Scientist: How does a nanobody grip a surface where greasy side chains lie right beside charged and polar ones? That is the problem at this site on a C_GCAxxG_C_C family protein from Thermodesulfobacteriota.

The target, possibly one domain of the protein, is: MPVRSAVHSYTNERLNCAQSILKAFKERNDISSDEISAARKLGGGKADNGTCGALHSALRLLDDPEKKESVRKSFVEVAGSEQCREIRAQNLISCLQCVEVAARFLDKTDR

The starting nanobody, numbered sequentially along its chain, is: QVQLQESGGGLVQPGGSLRLSCAASGTVSDFSLRGWYRQAPGKERELVASILFLGTTNYAESVEGRFTISRDNVKNTLYLQMNSLKPEDTAMYYCRDNLSNSWGQGTQVTVSS

Predicted complex (target, then binder):
Amino acid sequence: MPVRSAVHSYTNERLNCAQSILKAFKERNDISSDEISAARKLGGGKADNGTCGALHSALRLLDDPEKKESVRKSFVEVAGSEQCREIRAQNLISCLQCVEVAARFLDKTDR
Amino acid sequence: QVQLQESGGGLVQPGGSLRLSCAASGTVSDFSLRGWYRQAPGKERELVASILFLGTTNYAESVEGRFTISRDNVKNTLYLQMNSLKPEDTAMYYCRDNLSNSWGQGTQVTVSS
Repeated sequence: MPVRSAVHSYTNERLNCAQSILKAFKERNDISSDEISAARKLGGGKADNGTCGALHSALRLLDDPEKKESVRKSFVEVAGSEQCREIRAQNLISCLQCVEVAARFLDKTDR
Repeated sequence: QVQLQESGGGLVQPGGSLRLSCAASGTVSDFSLRGWYRQAPGKERELVASILFLGTTNYAESVEGRFTISRDNVKNTLYLQMNSLKPEDTAMYYCRDNLSNSWGQGTQVTVSS
């Protein structure tokens, strides 16, 4: 189950939120080990425009712009923002919870 | 539609404990973020604790180590165990279901000598 795998990787495998999403969907989306390693630099809000790394990876794994927008909106409804700095400042949801939320919405969505 | 009903508030002495419950009914989603919020007089409503279906939690710094959020997915009930209560914990406590944006009516917790 990708949602459980993403949470496990973040908690137990020293992967950041972006990496945890990519690893959880590695086989489903044909993600290379090199891509997972490269996502290390996206942690701590270093993705484009400070985007949450979990959300960034989830959106990256979708091809359809409408599906990307649906996942983005659903994530923001739960997390309060798509930007890591704002999510952390509001403290309404933890980084680990962001991983669970992003993985859940990605899992319910086709590419 | 989700309906939420809090219970378990009351008057307690500093250092005491209370356990809040929040029963949910209606079209309840297993994947909704559920949480406890509180609002003291003259202050804005703030997150106390939240929990997702897999049990991942988040706590306000002021309550971490003293409060424990949990959920019973069979009964659709959210709990907040509050230990080592302080006068600063005095507030109206609200249960929320995030995806439906549903709030309960609130239950008063008063910590006073």

Colleague: It has to cover the carbon while leaving polar groups with partners or access to water. All structures and binding effects here are computed, not measured. At the start, the binder's CDR2 lies against the target helix bearing Q97 and E100 and reaches the loop from N91 to S94. CDR1 meets target I93 and R104, CDR3 meets V78, and the framework touches L92.

Scientist: What happens with L33I in CDR1 and F53I in CDR2?

Colleague: This mutant is a poorer predicted binder. In the parent sequence, L33 rests against target I93 and F53 only grazes target E100. With the isoleucines, the nanobody has no reliable placement, so the new contacts are unknown and neither replacement can be singled out.

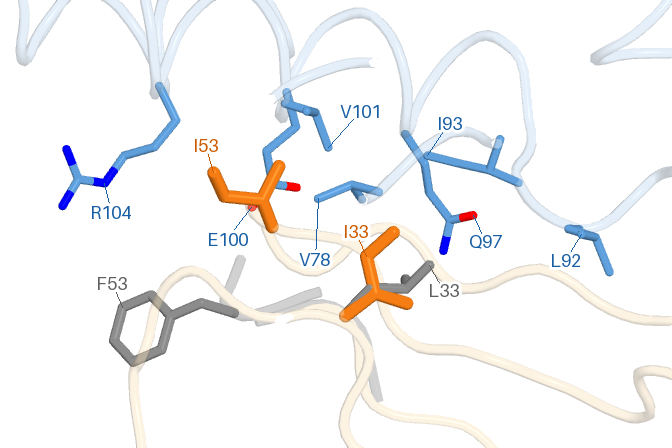
L33I and F53I overlaid on the parent pose near target I93, E100 and R104, with old side chains gray, new ones orange and target residues blue. Each close-up shows one of several predicted models, with close polar atoms joined by dashes; a bond that most other predictions lack is treated as absent in the text.

Scientist: And F31L with I51H?

Colleague: The pair is expected to hurt. F31 in CDR1 lies against target R104, while I51 in CDR2 hardly reaches target Q97. Leucine gives up an aromatic face that suits arginine, and histidine adds polarity where the fold may need a hydrophobic residue. Either could explain why the modelled complex becomes uncertain.

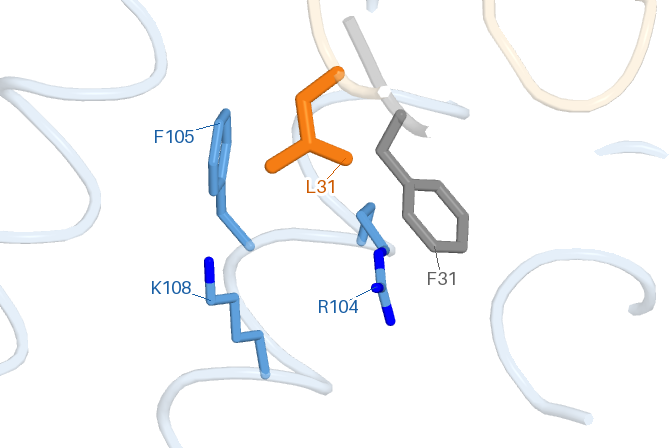
F31L beside target R104, F105 and K108.

Scientist: What about L33K by itself?

Colleague: It is predicted to impair binding, and no dependable pose emerges. Leucine offers target I93 a hydrocarbon partner, whereas lysine would presumably bring a charge to that greasy spot.

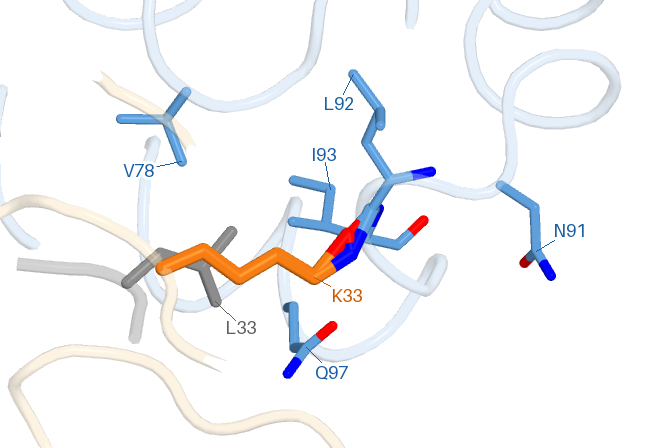
L33K among target V78, L92, I93 and Q97.

Scientist: How does I51P fare?

Colleague: The predicted effect is negative. I51 has only a glancing contact with target Q97, so contacts say little about why the docking becomes unclear. Proline removes a backbone NH and may distort the strand leading into CDR2.

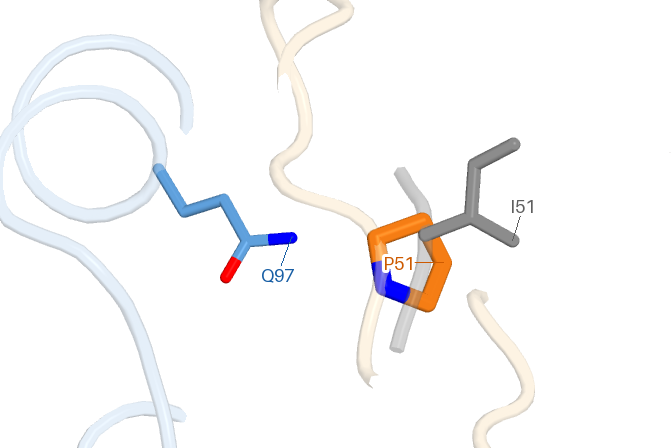
I51P near target Q97, overlaid on the parent pose.

Scientist: Suppose D30R in CDR1 comes with L54I in CDR2.

Colleague: That makes a poorer predicted binder, with no trustworthy pose. D30 has no steady target contact, but L54 nestles against target V3, R4 and E100 and makes a backbone hydrogen bond to E100. Isoleucine's branching might disturb that fit, or the new positive charge might be unwelcome near the target's basic residues.

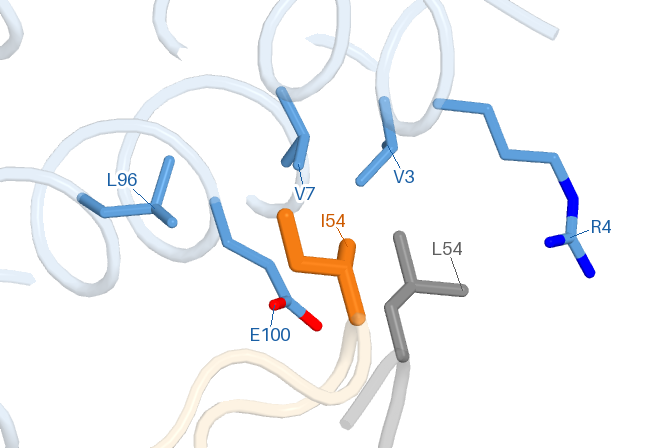
L54I overlaid on the parent pose near target V3, R4 and E100.

Scientist: What if F31L is paired with N58V?

Colleague: Predicted binding is impaired, and the nanobody's position is unresolved. Besides removing the ring beside target R104, this mutant loses the CDR2 amide of N58, which hydrogen-bonds to the backbone of target N91 and sits against S94. Valine's side chain cannot make that bond, though its share of the loss is unknown.

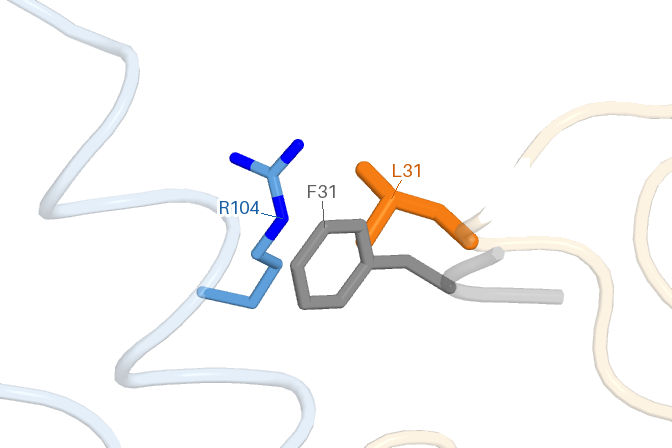
F31L next to target R104, overlaid on the parent pose.

Scientist: What does L52P do?

Colleague: It is expected to hurt. L52 in CDR2 lies across target Q97, E100 and V101, and the mutant has no well-defined pose. Proline probably covers less of the helix while also constraining the binder's loop.

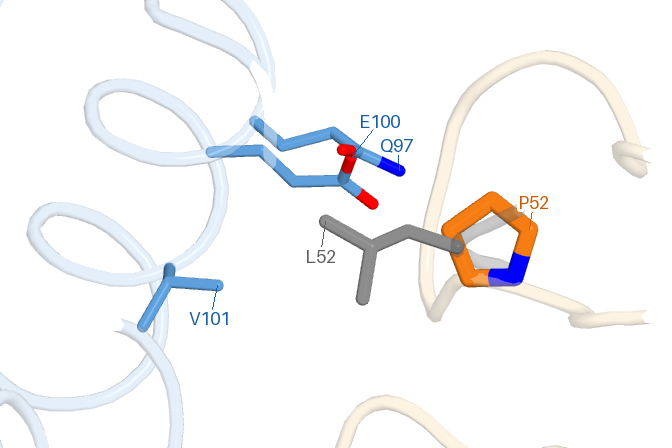
L52P facing target Q97, E100 and V101.

Scientist: How about S50T and N58S, both in CDR2?

Colleague: Their predicted effect is negative, with no convincing complex. S50 hydrogen-bonds to target Q97 through both side chain and backbone, and N58 reaches the backbone of target N91. Both replacements stay polar, but threonine's methyl may crowd the first site, or serine may fall short at the second.

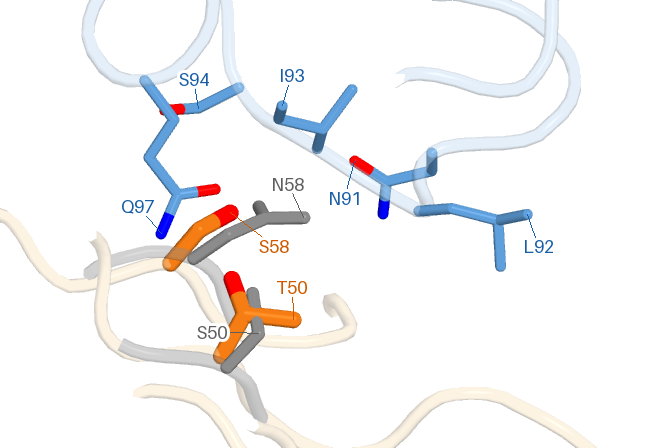
S50T and N58S overlaid on the parent pose near target N91, S94 and Q97.

Scientist: And L52Y?

Colleague: Tyrosine gives a poorer predicted binder that cannot be placed with confidence. Its ring may be too bulky for the space leucine occupies against target Q97, E100 and V101. Taken with proline, this suggests that the position is sensitive to shape.

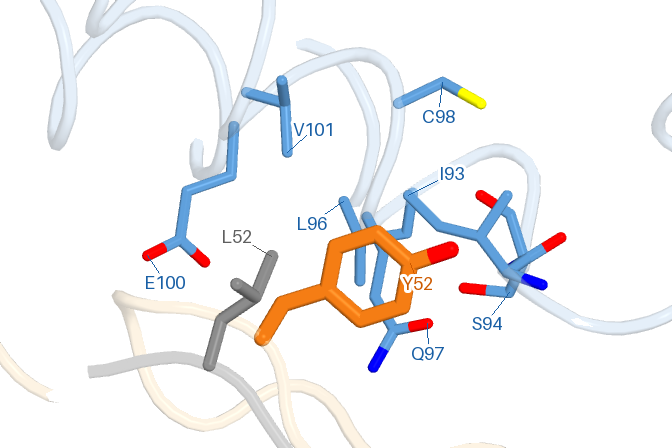
L52Y overlaid on the parent pose beside target Q97, E100 and V101.

Scientist: What comes of T56I with N58K?

Colleague: Together they are predicted to impair binding, and the pose is uncertain. T56 in CDR2 touches target L96, bonds to Q97 through its backbone and hydrogen-bonds to E100. Isoleucine lacks the hydroxyl, while lysine swaps the compact amide at target N91 for a long, charged chain. The two effects cannot be separated here.

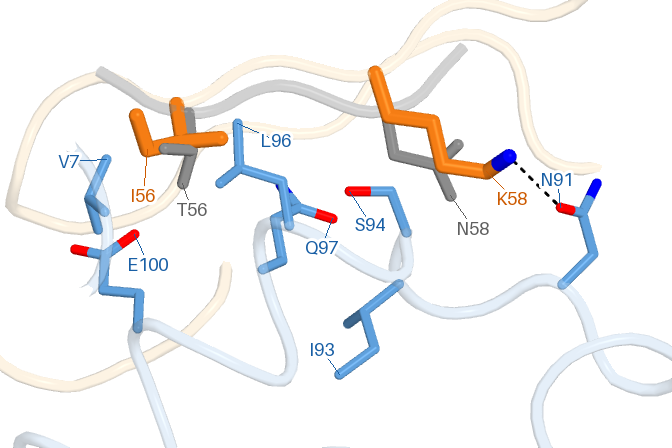
T56I and N58K near target N91, S94, L96, Q97 and E100.

Scientist: What about F53Q?

Colleague: It is predicted to improve binding greatly, and this mutant becomes the parent sequence. Where phenylalanine only skims target E100, Q53 makes a backbone hydrogen bond to it and lies against target R104. A flexible, polar side chain plausibly suits this charged patch and lets CDR2 settle. Binder S50 gains a hydrogen bond to the backbone of target L92, T56 leans on Q97, and T57 gains a backbone bond to S94, although binder N98 loses its bond to the backbone of V78.

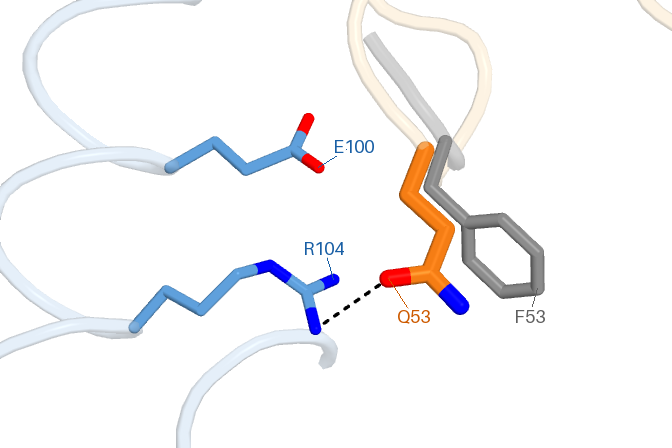
F53Q beside target E100 and R104.

Scientist: On that parent, what do T57P, N58H and the CDR3 replacement N98T do?

Colleague: The combination is expected to hurt, so the parent stays. P57 loses threonine's backbone hydrogen bond to target S94 and only brushes S94 and Q97. H58 keeps the bond to the backbone of target N91 and adds one to its side chain. T98 trades a bond to the backbone of target E77 for contact with V78. Binder L33 regains target I93, while T56 loses V7. Proline's rigidity is a plausible cause, but it is not isolated.

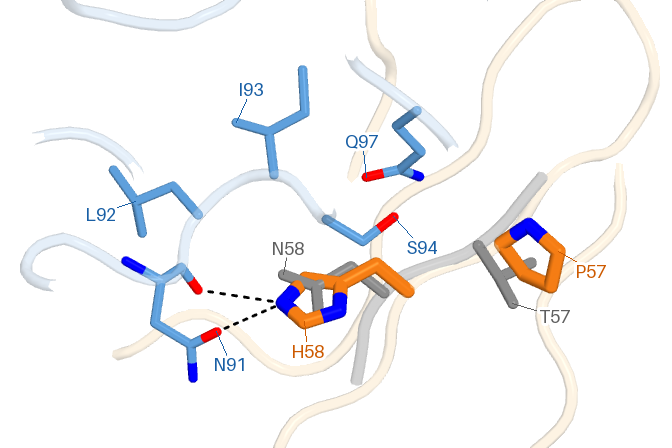
T57P and N58H near target N91, I93, S94 and Q97.

Scientist: And T56I alone?

Colleague: In this parent the predicted effect is negative. I56 keeps threonine's contacts with target V7, L96 and Q97 but loses the hydrogen bond to E100. Binder S50 also loses bonds to target L92 and Q97, and Q53 its backbone bond to E100. Gains by binder L33, N98 and L99, at target I93, V78 and F105 respectively, apparently do not compensate.

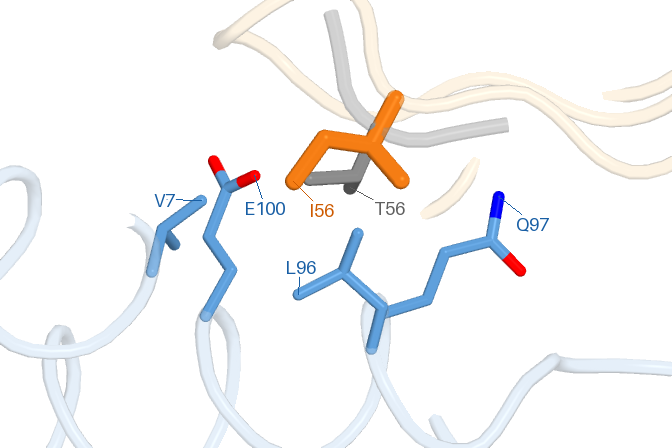
T56I among target V7, L96, Q97 and E100.

Scientist: How does R34L in CDR1 do with N58H?

Colleague: This is a better predicted binder, and both replacements join the parent sequence. H58 keeps asparagine's contacts, adds a hydrogen bond to the side chain of target N91, and rests against N91 and L92. Its ring seems suited to a loop needing both polar partners and cover. Residue 34 has no steady target contact before or after, but could act indirectly, so the credit stays with the pair. Binder L33 regains target I93, while T56 loses its packing on Q97, L99 leaves V78, and T57 loses its bond to S94. That last bond is evidently dispensable.

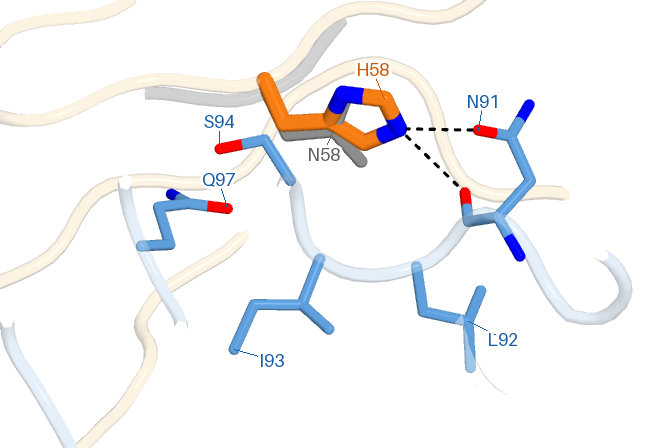
N58H along target N91, L92, I93 and S94.

Scientist: What about F31V, L54K and N98R together?

Colleague: They are predicted to impair binding severely, leaving no credible pose. F31 now spans target R104, F105 and K108, which valine is probably too small to cover. Lysine would replace L54 next to target R4, risking repulsion. N98 only skirts target E77 and V78, and whether arginine fits there is unknown.

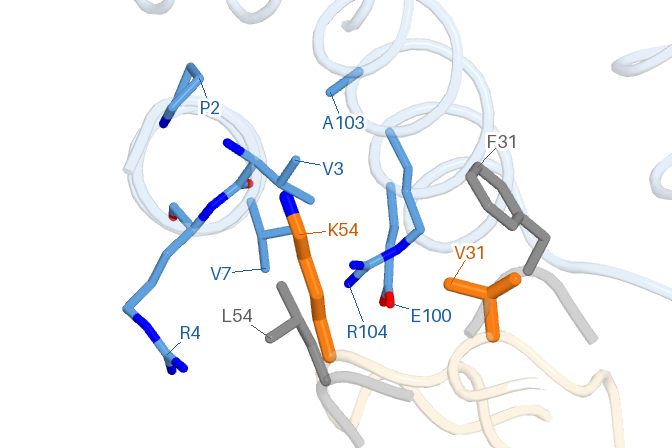
F31V and L54K overlaid on the parent pose near target V3, R4, E100 and R104.

Scientist: And D30I, L33F and L54D?

Colleague: The predicted effect is strongly negative, and the binder's placement is unreliable. D30 has just a faint contact with target R104, so there is little to lose directly. Phenylalanine may crowd target I93 where L33 fits, and aspartate would replace L54's hydrocarbon with a negative charge beside target E100. No one replacement can be blamed.

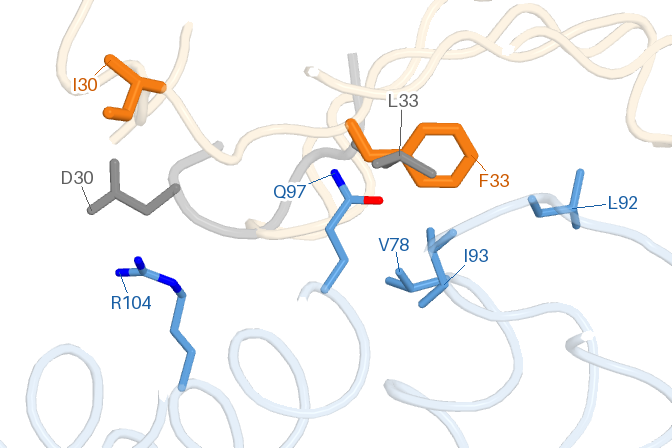
D30I and L33F near target V78, I93 and R104.

Scientist: What happens with D30E, T56I and N98T?

Colleague: The trio is expected to help, and all are kept. E30, like aspartate, only grazes target R104. I56 again gives up the hydrogen bond to target E100, but adds packing against Q97 to that with V7 and L96. T98 sits against target V78, and binder L99 returns there. Binder Q53 loses its hydrogen bonds to target E100 and R104, and L54 loses V3. Better hydrophobic contact may outweigh these losses. Since T56I alone is unfavorable in the previous parent, its value may depend on the surrounding residues, or its partners may carry the gain.

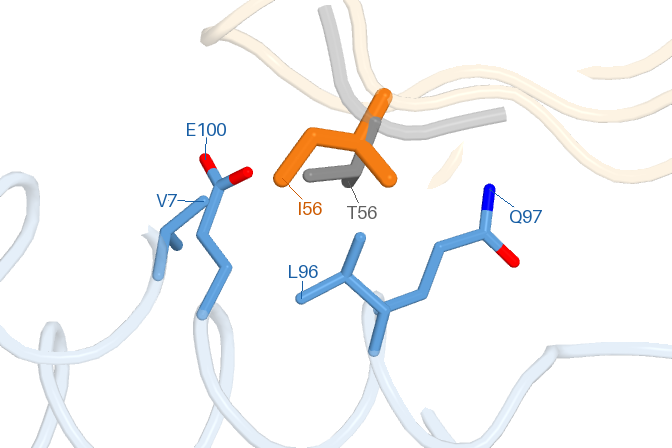
T56I against target V7, L96, Q97 and E100.

Scientist: Which design is best overall?

Colleague: That one, with D30E, R34L, F53Q, T56I, N58H and N98T. It is a far better predicted binder than the start, with a confidently modelled interface.

Its sequence is: QVQLQESGGGLVQPGGSLRLSCAASGTVSEFSLLGWYRQAPGKERELVASILQLGITHYAESVEGRFTISRDNVKNTLYLQMNSLKPEDTAMYYCRDTLSNSWGQGTQVTVSS

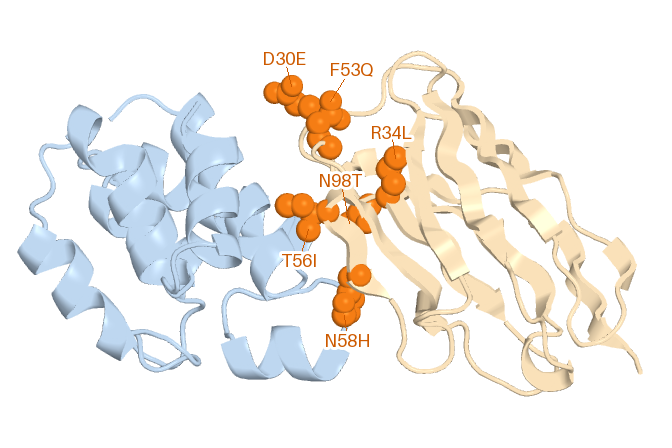
The whole final complex, with the target pale blue, the binder pale orange and side chains that differ from the start as orange spheres.

Scientist: So what does this target want from a binder?

Colleague: The predictions favor a CDR2 that closely fits the target's helix and loop. That means a small hydrogen-bonding S50 at target Q97 and L92, L52 across Q97, E100 and V101, and L54 against R4 and E100. Polar Q53 beside target R104 is the clearest single gain. H58 offers the N91 loop both bonds and cover, and position 56 can be hydrophobic against target V7 and L96 in the right setting, though both arrive with other replacements.

Around that core, the favored design keeps aromatic F31 at target R104, F105 and K108, L33 at I93, framework L47 at L92, and T98 and L99 at V78. The predictions argue against lysine at binder position 33, proline at 51 or 52, and tyrosine at 52. Less certainly, because the evidence comes from combinations, they discourage shrinking F31, charging position 54 or putting proline at 57.